Interviewer: The target is Maestro heat-like repeat-containing protein family member 1, from Spirurina: MLQTLSKLIESVYSIKPRQAEAAGLPVLWELLKTPPRSSSDPEVRDAIRHFAVTMARCLSNKTLLELSTFRISPSQKKTLQELIS

The starting binder is a nanobody, numbered sequentially along its chain: QVQLVESGGGLVQAGGSLRLSCTASGRTSSIEVIAWFRQAPGKERDRVSAIEWRDGTTWYHDSVKGRFTISRDNAKNTVYLQMNSLKPEDTAVYYCAALARSSSPDRLYEVYWGQGTQVTVSS

The predicted pose of the binder on its target:
């Protein structure tokens, strides 16, 4: 579940930052490309936001948004910006 | 660790063509994606086209599909953007960028940028 992945990334980032990125970034890109069936559900939306914020804290907003330009569309990048703001 | 140099920009009349080149040097084996971006005055930098280094898969922004073609020459570590049927709206500074695996223990990826090349399309 997405909440479990967020907690794992938070717990290991300082000691294994590359592994945390490798685990988290593909999931983030896929969530933005193919939102789950109930992404409008408040609990699901809050979990997605928390995960995105977790990745931004690990990488910085600037770095995460720069990487996103290679992986997702401009409209999906705008969604990411709103999530981490 | 990766250096990118763009060339091929210039002034051209509407309907004309230009070919941009992006030559990579340094740790070129770490590159995963080369992309072209453009930035017009007062606007944000937008992705125009990209090519996956490993399998050659291409991507195009809808505004350039059918007019622009991205390609690569692996022997020269060079990526090309063939721009046909140019319009005044294509006027911008064009940048190549590389998404590459980082050698740093603190991160998985890094982005490298060229200095840009001006493309001006007159009506």
């Amino acid at each position: 579940m997405l909440q479990t992945l967020s907690k794992l990334i938070e717990s290991v980032y300082s000691i294994k930052p590359r592994q945390a990125e490798a685990a988290g970034l593909p999931v983030l890109w896929e969530l933005l490309k193919t939102p789950p069936r109930s992404s409008s559900d408040p609990e699901v939306r809050d979990a997605i936001r928390h995960f995105a914020v977790t990745m931004a804290r690990c990488l910085s907003n600037k770095t995460l948004l720069e990487l996103s330009t290679f992986r997702i569309s401009p409209s999906q990048k705008k969604t990411l910006q709103e999530l981490i703001s | 660790q990766v250096q990118l140099v763009e060339s091929g920009g210039g002034l051209v009349q509407a309907g004309g063509s230009l070919r941009l080149s992006c030559t990579a040097s340094g740790r070129t084996s770490s590159i995963e994606v080369i992309a072209w971006f453009r930035q017009a005055p007062g606007k944000e930098r937008d992705r125009v086209s990209a090519i996956e280094w490993r399998d050659g898969t291409t991507w195009y922004h809808d505004s350039v599909k059918g007019r622009f073609t991205i390609s690569r020459d692996n022997a020269k570590n060079t990526v090309y953007l063939q721009m046909n049927s140019l319009k005044p709206e294509d006027t911008a500074v064009y940048y190549c960028a590389a998404l590459a695996r980082s050698s740093s223990p603190d991160r998985l990826y890094e982005v490298y940028w060229g200095q840009g090349t001006q493309v001006t399309v007159s009506s």

Designer: All structures and binding effects here are computed estimates, untested by experiment.

Interviewer: Does Arg107Tyr, in CDR3, weaken the interaction with the target?

Designer: Yes, it is predicted to weaken it. Arg107 hydrogen-bonds through its backbone to the target's Arg18, while the tyrosine variant has no reliably modelled binding position. A rigid ring may be a poor substitute for a flexible, positive side chain here.

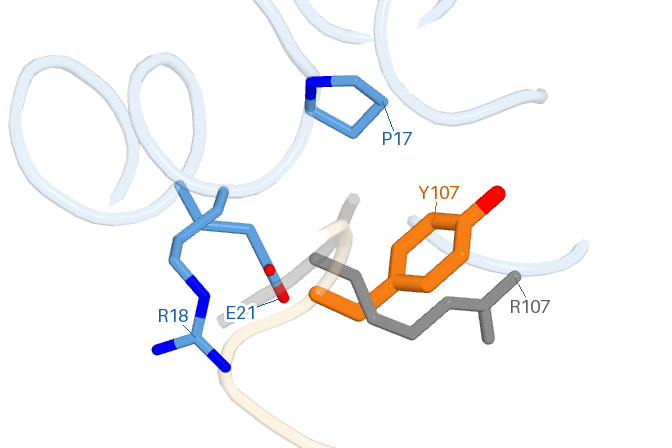
Arg107Tyr, with the old side chain gray, the new one orange, and the target's Pro17, Arg18 and Glu21 blue. Each close-up shows one of several predicted models, with close polar atoms joined by dashes; the text follows the consensus of the predictions, so the two can differ.

Interviewer: Can Tyr109Leu, also in CDR3, out-bind the template, our best design so far?

Designer: Yes, the model says it can, so it becomes the template. Tyrosine rests against the target's Leu25, whereas leucine makes a backbone hydrogen bond to its Glu21. The binder's Arg107 and Val111 also reach target Thr63 and Leu67, respectively, though its Glu32 loses a salt bridge to target Arg71. The smaller side chain may let the loop settle closer.

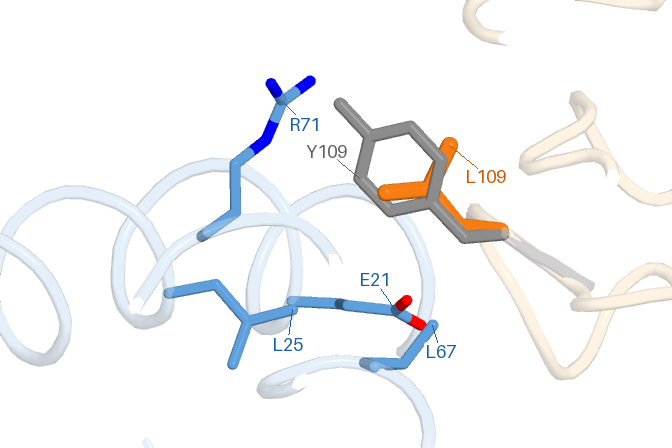
Tyr109Leu with target Glu21, Leu25, Leu67 and Arg71.

Interviewer: Would Asp106Glu be expected to raise or lower binding?

Designer: Neither; it would likely leave predicted binding unchanged. Both acids only graze the target's Tyr13 and Pro17, so lengthening this CDR3 side chain finds no new partner.

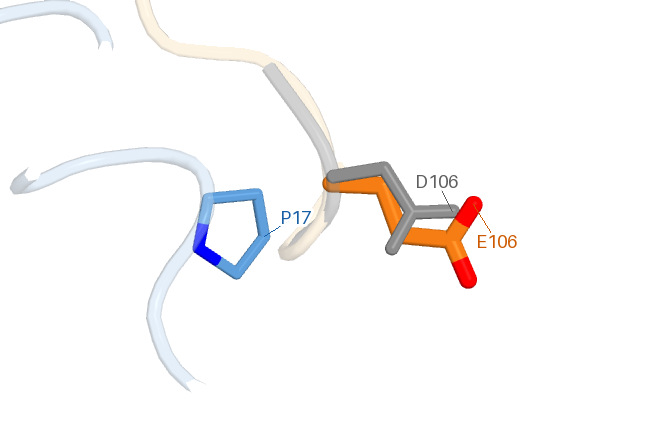
Asp106Glu beside target Pro17.

Interviewer: Will Ala35Val, in CDR1, let the binder engage more strongly?

Designer: No, far less strongly, by prediction. Alanine sits against the target's Phe70, and with valine no dependable complex emerges. That suggests a sensitive site, but the contacts don't show why valine fails.

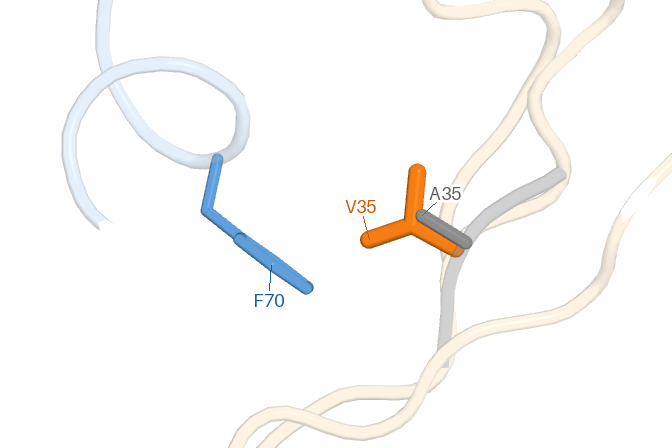
Ala35Val beside target Phe70.

Interviewer: Would Leu108Phe, in CDR3, make the binder better?

Designer: Probably, yes, and it is carried forward. Phenylalanine keeps leucine's backbone hydrogen bond to target Glu21 and its packing against Glu21 and Ala22, though not against Arg18. The binder's Asp106 now meets target Pro17, and its Arg107 trades target Thr63 for Leu59 and a salt bridge with Glu21. The broad ring may seat the whole loop better on this helix.

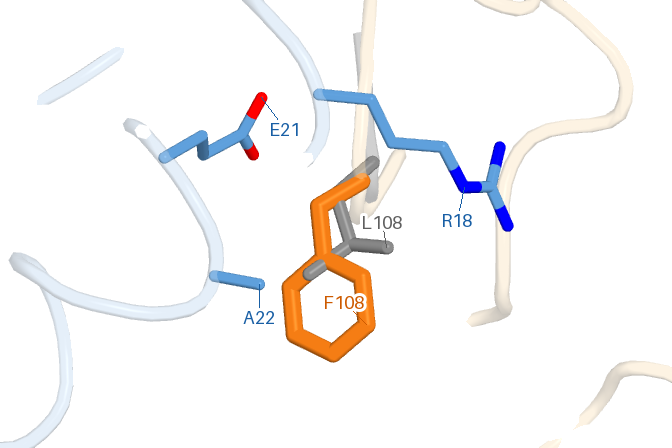
Leu108Phe with target Arg18, Glu21 and Ala22.

Interviewer: Is predicted binding lower or higher after Asp106Gln?

Designer: Neither; it is computed to be essentially the same. Glutamine leans on the target's Pro17 just as aspartate does, so the negative charge seems dispensable. The template keeps aspartate.

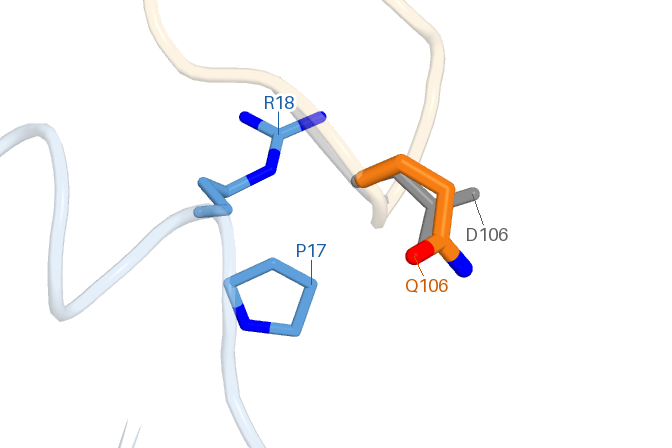
Asp106Gln with target Pro17 and Arg18.

Interviewer: Does Leu99Gly, in CDR3, weaken the interaction?

Designer: Yes, severely, according to the model. Leucine presses against the target's Phe70, which glycine hardly reaches. The binder's Arg107 also loses target Leu59, although its Phe108 gains Arg18. Removing the side chain probably strips hydrophobic cover from Phe70 and may loosen the loop.

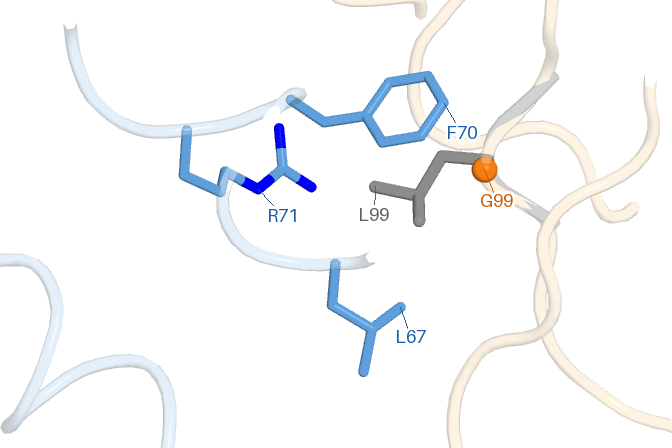
Leu99Gly with target Leu67, Phe70 and Arg71.

Interviewer: Can Asp55Thr, in CDR2, out-bind the template?

Designer: No, it is predicted to fall short. Neither residue holds a lasting contact with the target, but the binder's Glu52 loses its salt bridge to target Arg71. The effect looks indirect, perhaps through the shape or charge of CDR2.

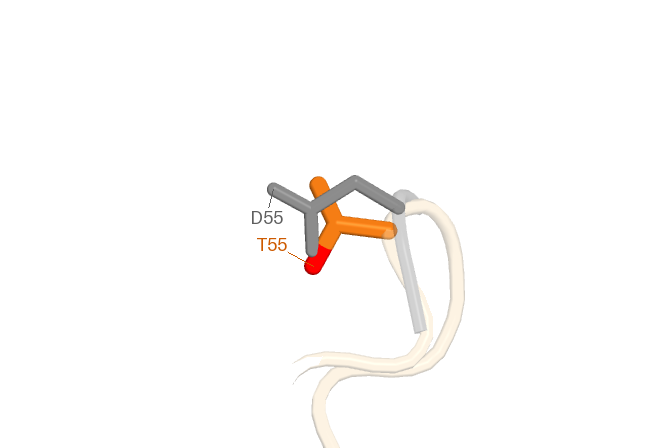
Asp55Thr, with no target residue near enough to draw.

Interviewer: Would Pro105Leu, in CDR3, be predicted to raise or lower binding?

Designer: Neither; binding is expected to hold steady. Both residues merely brush the target's Pro17 and Arg18. The binder's Phe108 picks up contact with Arg18, to no evident benefit.

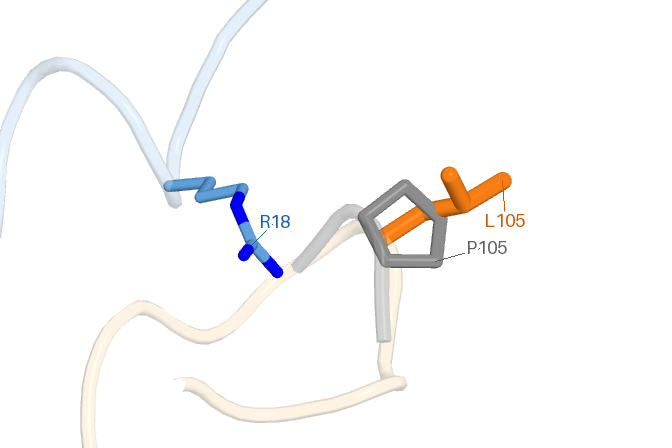
Pro105Leu beside target Arg18.

Interviewer: Will Ala35Thr/Ser102Thr/Pro105Val/Asp106Gln let the binder engage more strongly?

Designer: Yes, more strongly in the model, and this is the new template. In CDR3, Thr102 keeps serine's backbone hydrogen bond to target Arg18 and adds side-chain bonding. Val105 bonds to Arg18 backbone to backbone, and Phe108 packs against it, while Gln106 eases away from target Pro17. Thr35 stays against target Phe70, so valine's earlier failure is unlikely to reflect size alone.

The binder also gives up contacts: Val33 with target Phe70, Val111 with target Leu67, and Arg47's hydrogen bond to target Thr69. A firmer hold on Arg18 may outweigh these, but no single mutation can take the credit.

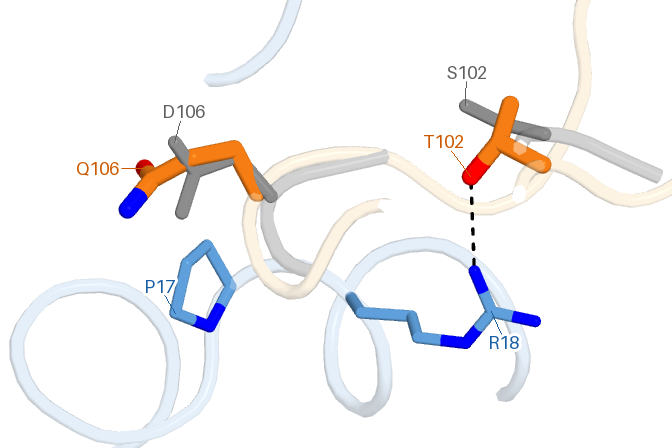
Asp106Gln and Ser102Thr with target Pro17 and Arg18.

Interviewer: Would Thr35Gly/Arg101Tyr/Phe108Leu/Leu109Asn make the binder better?

Designer: Probably not; it looks far worse. Gly35 nearly loses the target's Phe70, and Tyr101 gives up arginine's faint contact with target Arg18. Leu108 and Asn109 keep their backbone bonds to target Glu21, but Leu108 no longer packs against Arg18. The binder's Val105 loses its bond to Arg18, and its Arg107 loses both target Leu59 and the Glu21 salt bridge.

New contacts from binder Val33 and Ala50 to Phe70, and a salt bridge from binder Glu44 to target Lys78, apparently cannot compensate. Undoing the favorable Leu108Phe plausibly contributes.

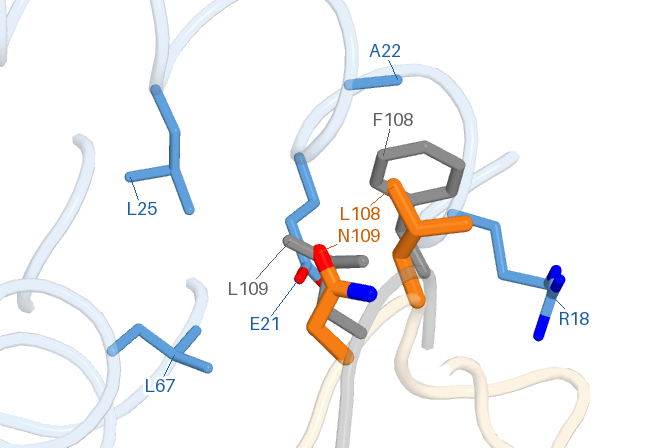
Phe108Leu and Leu109Asn with target Arg18, Glu21, Ala22, Leu25 and Leu67.

Interviewer: Is modelled binding lower or higher after Glu52Gly/Ala98Leu/Thr102Ile/Gln106Glu?

Designer: Much lower, by prediction, with no trustworthy arrangement of the complex. Glycine cannot make Glu52's salt bridge to target Arg71, and isoleucine lacks the hydroxyl that Thr102 offers target Arg18. Ala98 and Gln106 touch the target only lightly in the template. The missing polar groups are suspects, but the causes can't be separated.

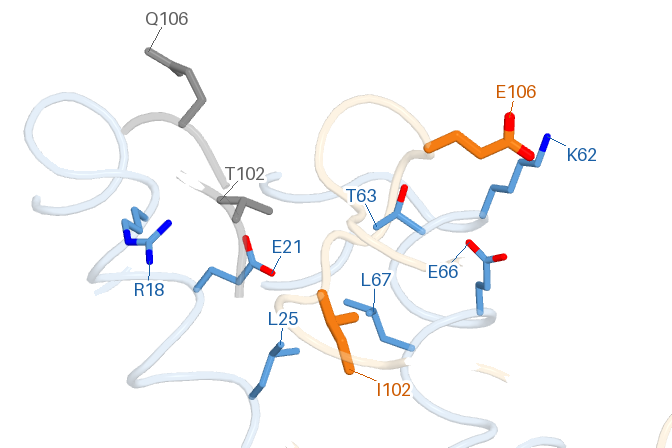
Thr102Ile and Gln106Glu, laid onto the template's pose, with target residues including Arg18, Glu21 and Glu66.

Interviewer: Does Val111His, in CDR3, weaken the interaction?

Designer: No, the modelled interaction is essentially unaffected. Histidine keeps valine's packing against target Glu66 and Phe70 and adds a hydrogen bond to Glu66, while the binder's Trp113 gains contact with Phe70. The cost of removing water from a polar ring may cancel those gains. Valine stays.

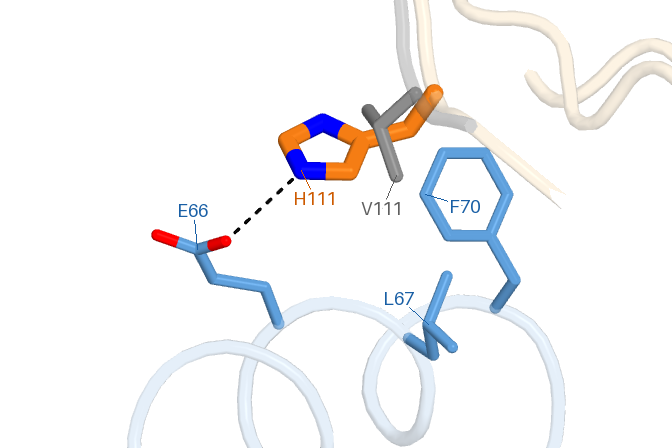
Val111His with target Glu66, Leu67 and Phe70.

Interviewer: Can Arg107Lys out-bind the template?

Designer: No, it falls short in the prediction. Lysine keeps the backbone bond to target Arg18 but loses the Glu21 salt bridge and the packing against target Glu21 and Leu59. Positive charge alone seems insufficient; arginine's reach and flat guanidinium group probably matter.

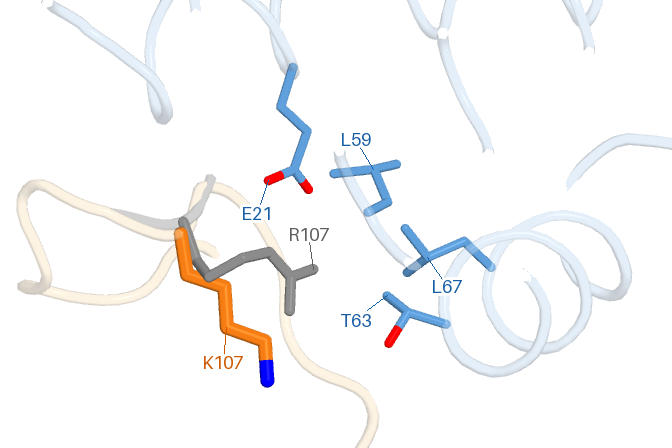
Arg107Lys with target Glu21, Leu59, Thr63 and Leu67.

Interviewer: Would Ala98Ser/Ser103Gly/Ser104Gln/Gln106Arg be expected to raise or lower binding?

Designer: Neither; it would likely leave computed binding unchanged, so the template stands. Ser98 and Gly103 remain marginal to target Phe70 and Arg18, respectively. Gln104 preserves the backbone bond to Arg18, which needs no particular side chain. Arg106 gains packing against target Pro17, while the binder's Val105 loses its bond to Arg18.

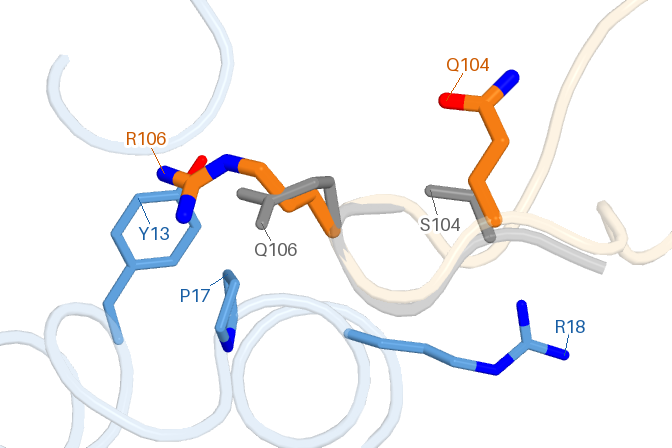
Gln106Arg and Ser104Gln with target Tyr13, Pro17 and Arg18.

Interviewer: Will Glu52Asp/Leu99Ile/Ser104Thr/Phe108Gln let the binder engage more strongly?

Designer: No, far less strongly, the model suggests, and it finds no convincing placement. Aspartate shortens the acid that reaches target Arg71, isoleucine reshapes the contact with target Phe70, and threonine adds a branch where the backbone bonds to target Arg18. Glutamine removes the ring lying across target Arg18, Glu21 and Ala22. Any of these could contribute.

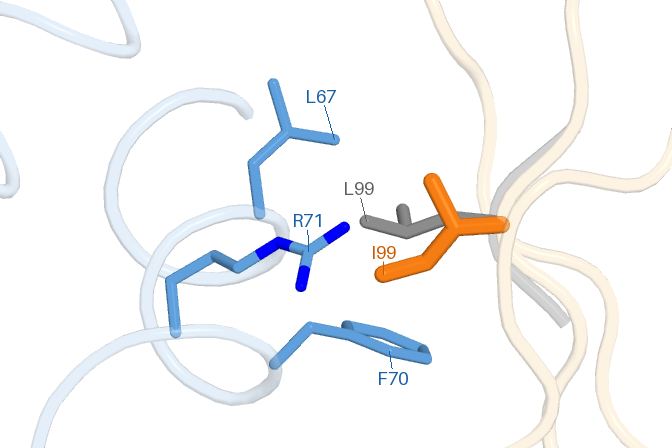
Leu99Ile, laid onto the template's pose, with target Leu67, Phe70 and Arg71.

Interviewer: Would Ser104Tyr/Gln106Ile/Arg107Met/Phe108Tyr make the binder better?

Designer: Probably not; it looks much worse, and its bound position is uncertain. Methionine cannot form Arg107's salt bridge with target Glu21, and Tyr108 brings a hydroxyl to the ring near target Ala22. Tyr104 and Ile106 add bulk and branching near target Arg18. Losing arginine fits the earlier results at 107, though it isn't isolated here.

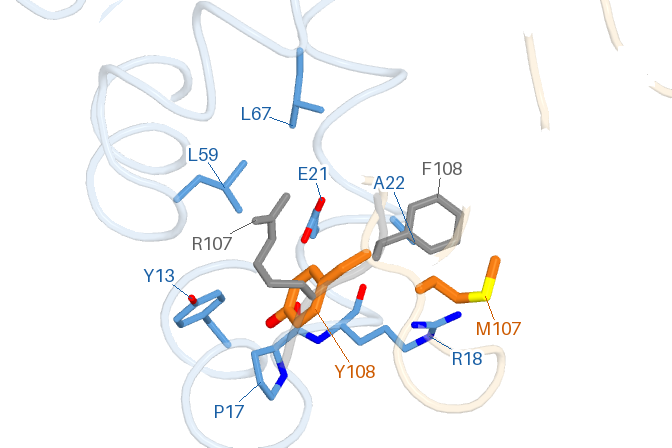
Arg107Met and Phe108Tyr, laid onto the template's pose, with target residues including Arg18, Glu21, Ala22 and Leu59.

Interviewer: Is predicted binding lower or higher after Phe108Glu?

Designer: Far lower, as computed, with no credible bound structure. Phenylalanine covers the target's Arg18, Glu21 and Ala22. Glutamate probably forfeits that nonpolar packing and may also be repelled by Glu21.

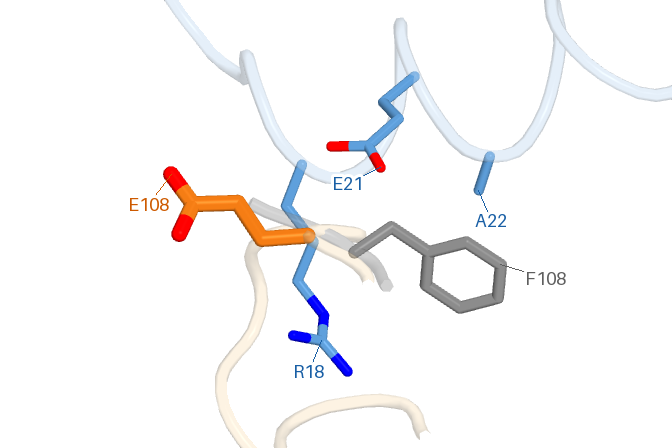
Phe108Glu, laid onto the template's pose, with target Arg18, Glu21 and Ala22.

Interviewer: Does Phe108Gln on its own weaken the interaction?

Designer: Yes, the predicted loss is large, and again no reliable complex forms. Since glutamine is neutral, repulsion alone cannot explain the failures here. This patch of target helix appears to need a hydrophobic side chain.

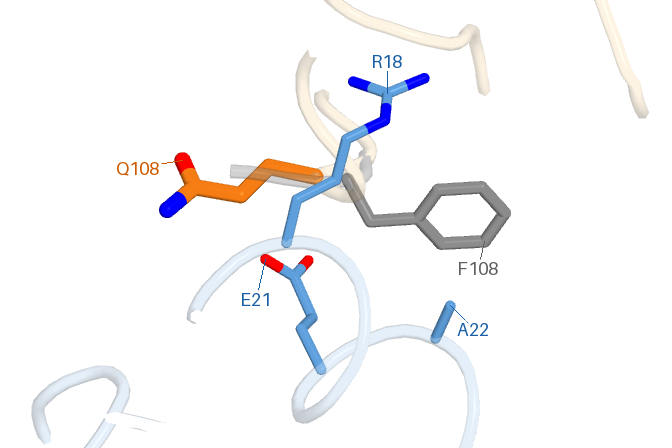
Phe108Gln, laid onto the template's pose, with target Arg18, Glu21 and Ala22.

Interviewer: Which design comes out best overall?

Designer: The one carrying Ala35Thr/Ser102Thr/Pro105Val/Asp106Gln/Leu108Phe/Tyr109Leu, which has a confidently modelled interface and is predicted to bind far better than the start: QVQLVESGGGLVQAGGSLRLSCTASGRTSSIEVITWFRQAPGKERDRVSAIEWRDGTTWYHDSVKGRFTISRDNAKNTVYLQMNSLKPEDTAVYYCAALARTSSVQRFLEVYWGQGTQVTVSS

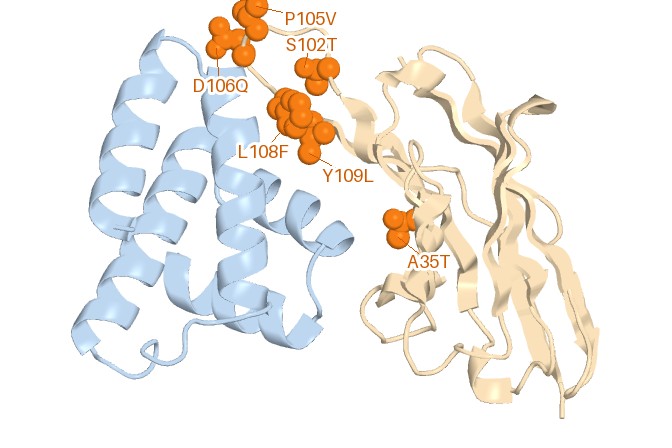
The whole final complex, with the target pale blue, the binder pale orange and side chains that differ from the start as orange spheres.

Interviewer: What does this target want from a binder?

Designer: The predictions favor holding two patches. One is the target's Phe70, enclosed by the binder's Thr35, Phe37, Arg47, Ala97, Leu99 and Val111. They favor leucine at 99 and alanine or threonine at 35. Around the rim, binder Glu52 supplies an acid for target Arg71, and binder Trp113 a hydrogen bond to target Glu66.

The other is the target helix bearing Arg18, Glu21 and Ala22. CDR3 grips it through backbone hydrogen bonds and the hydroxyl of Thr102, with arginine preferred at 107, phenylalanine at 108 and leucine over tyrosine at 109. Binder positions 105, 106 and 111 tolerate some variety.

The predictions argue against glutamate or glutamine at 108, glycine at 99, valine at 35 and replacing Arg107. They also favor keeping the binder's Asp55, even though it makes no steady contact with the target.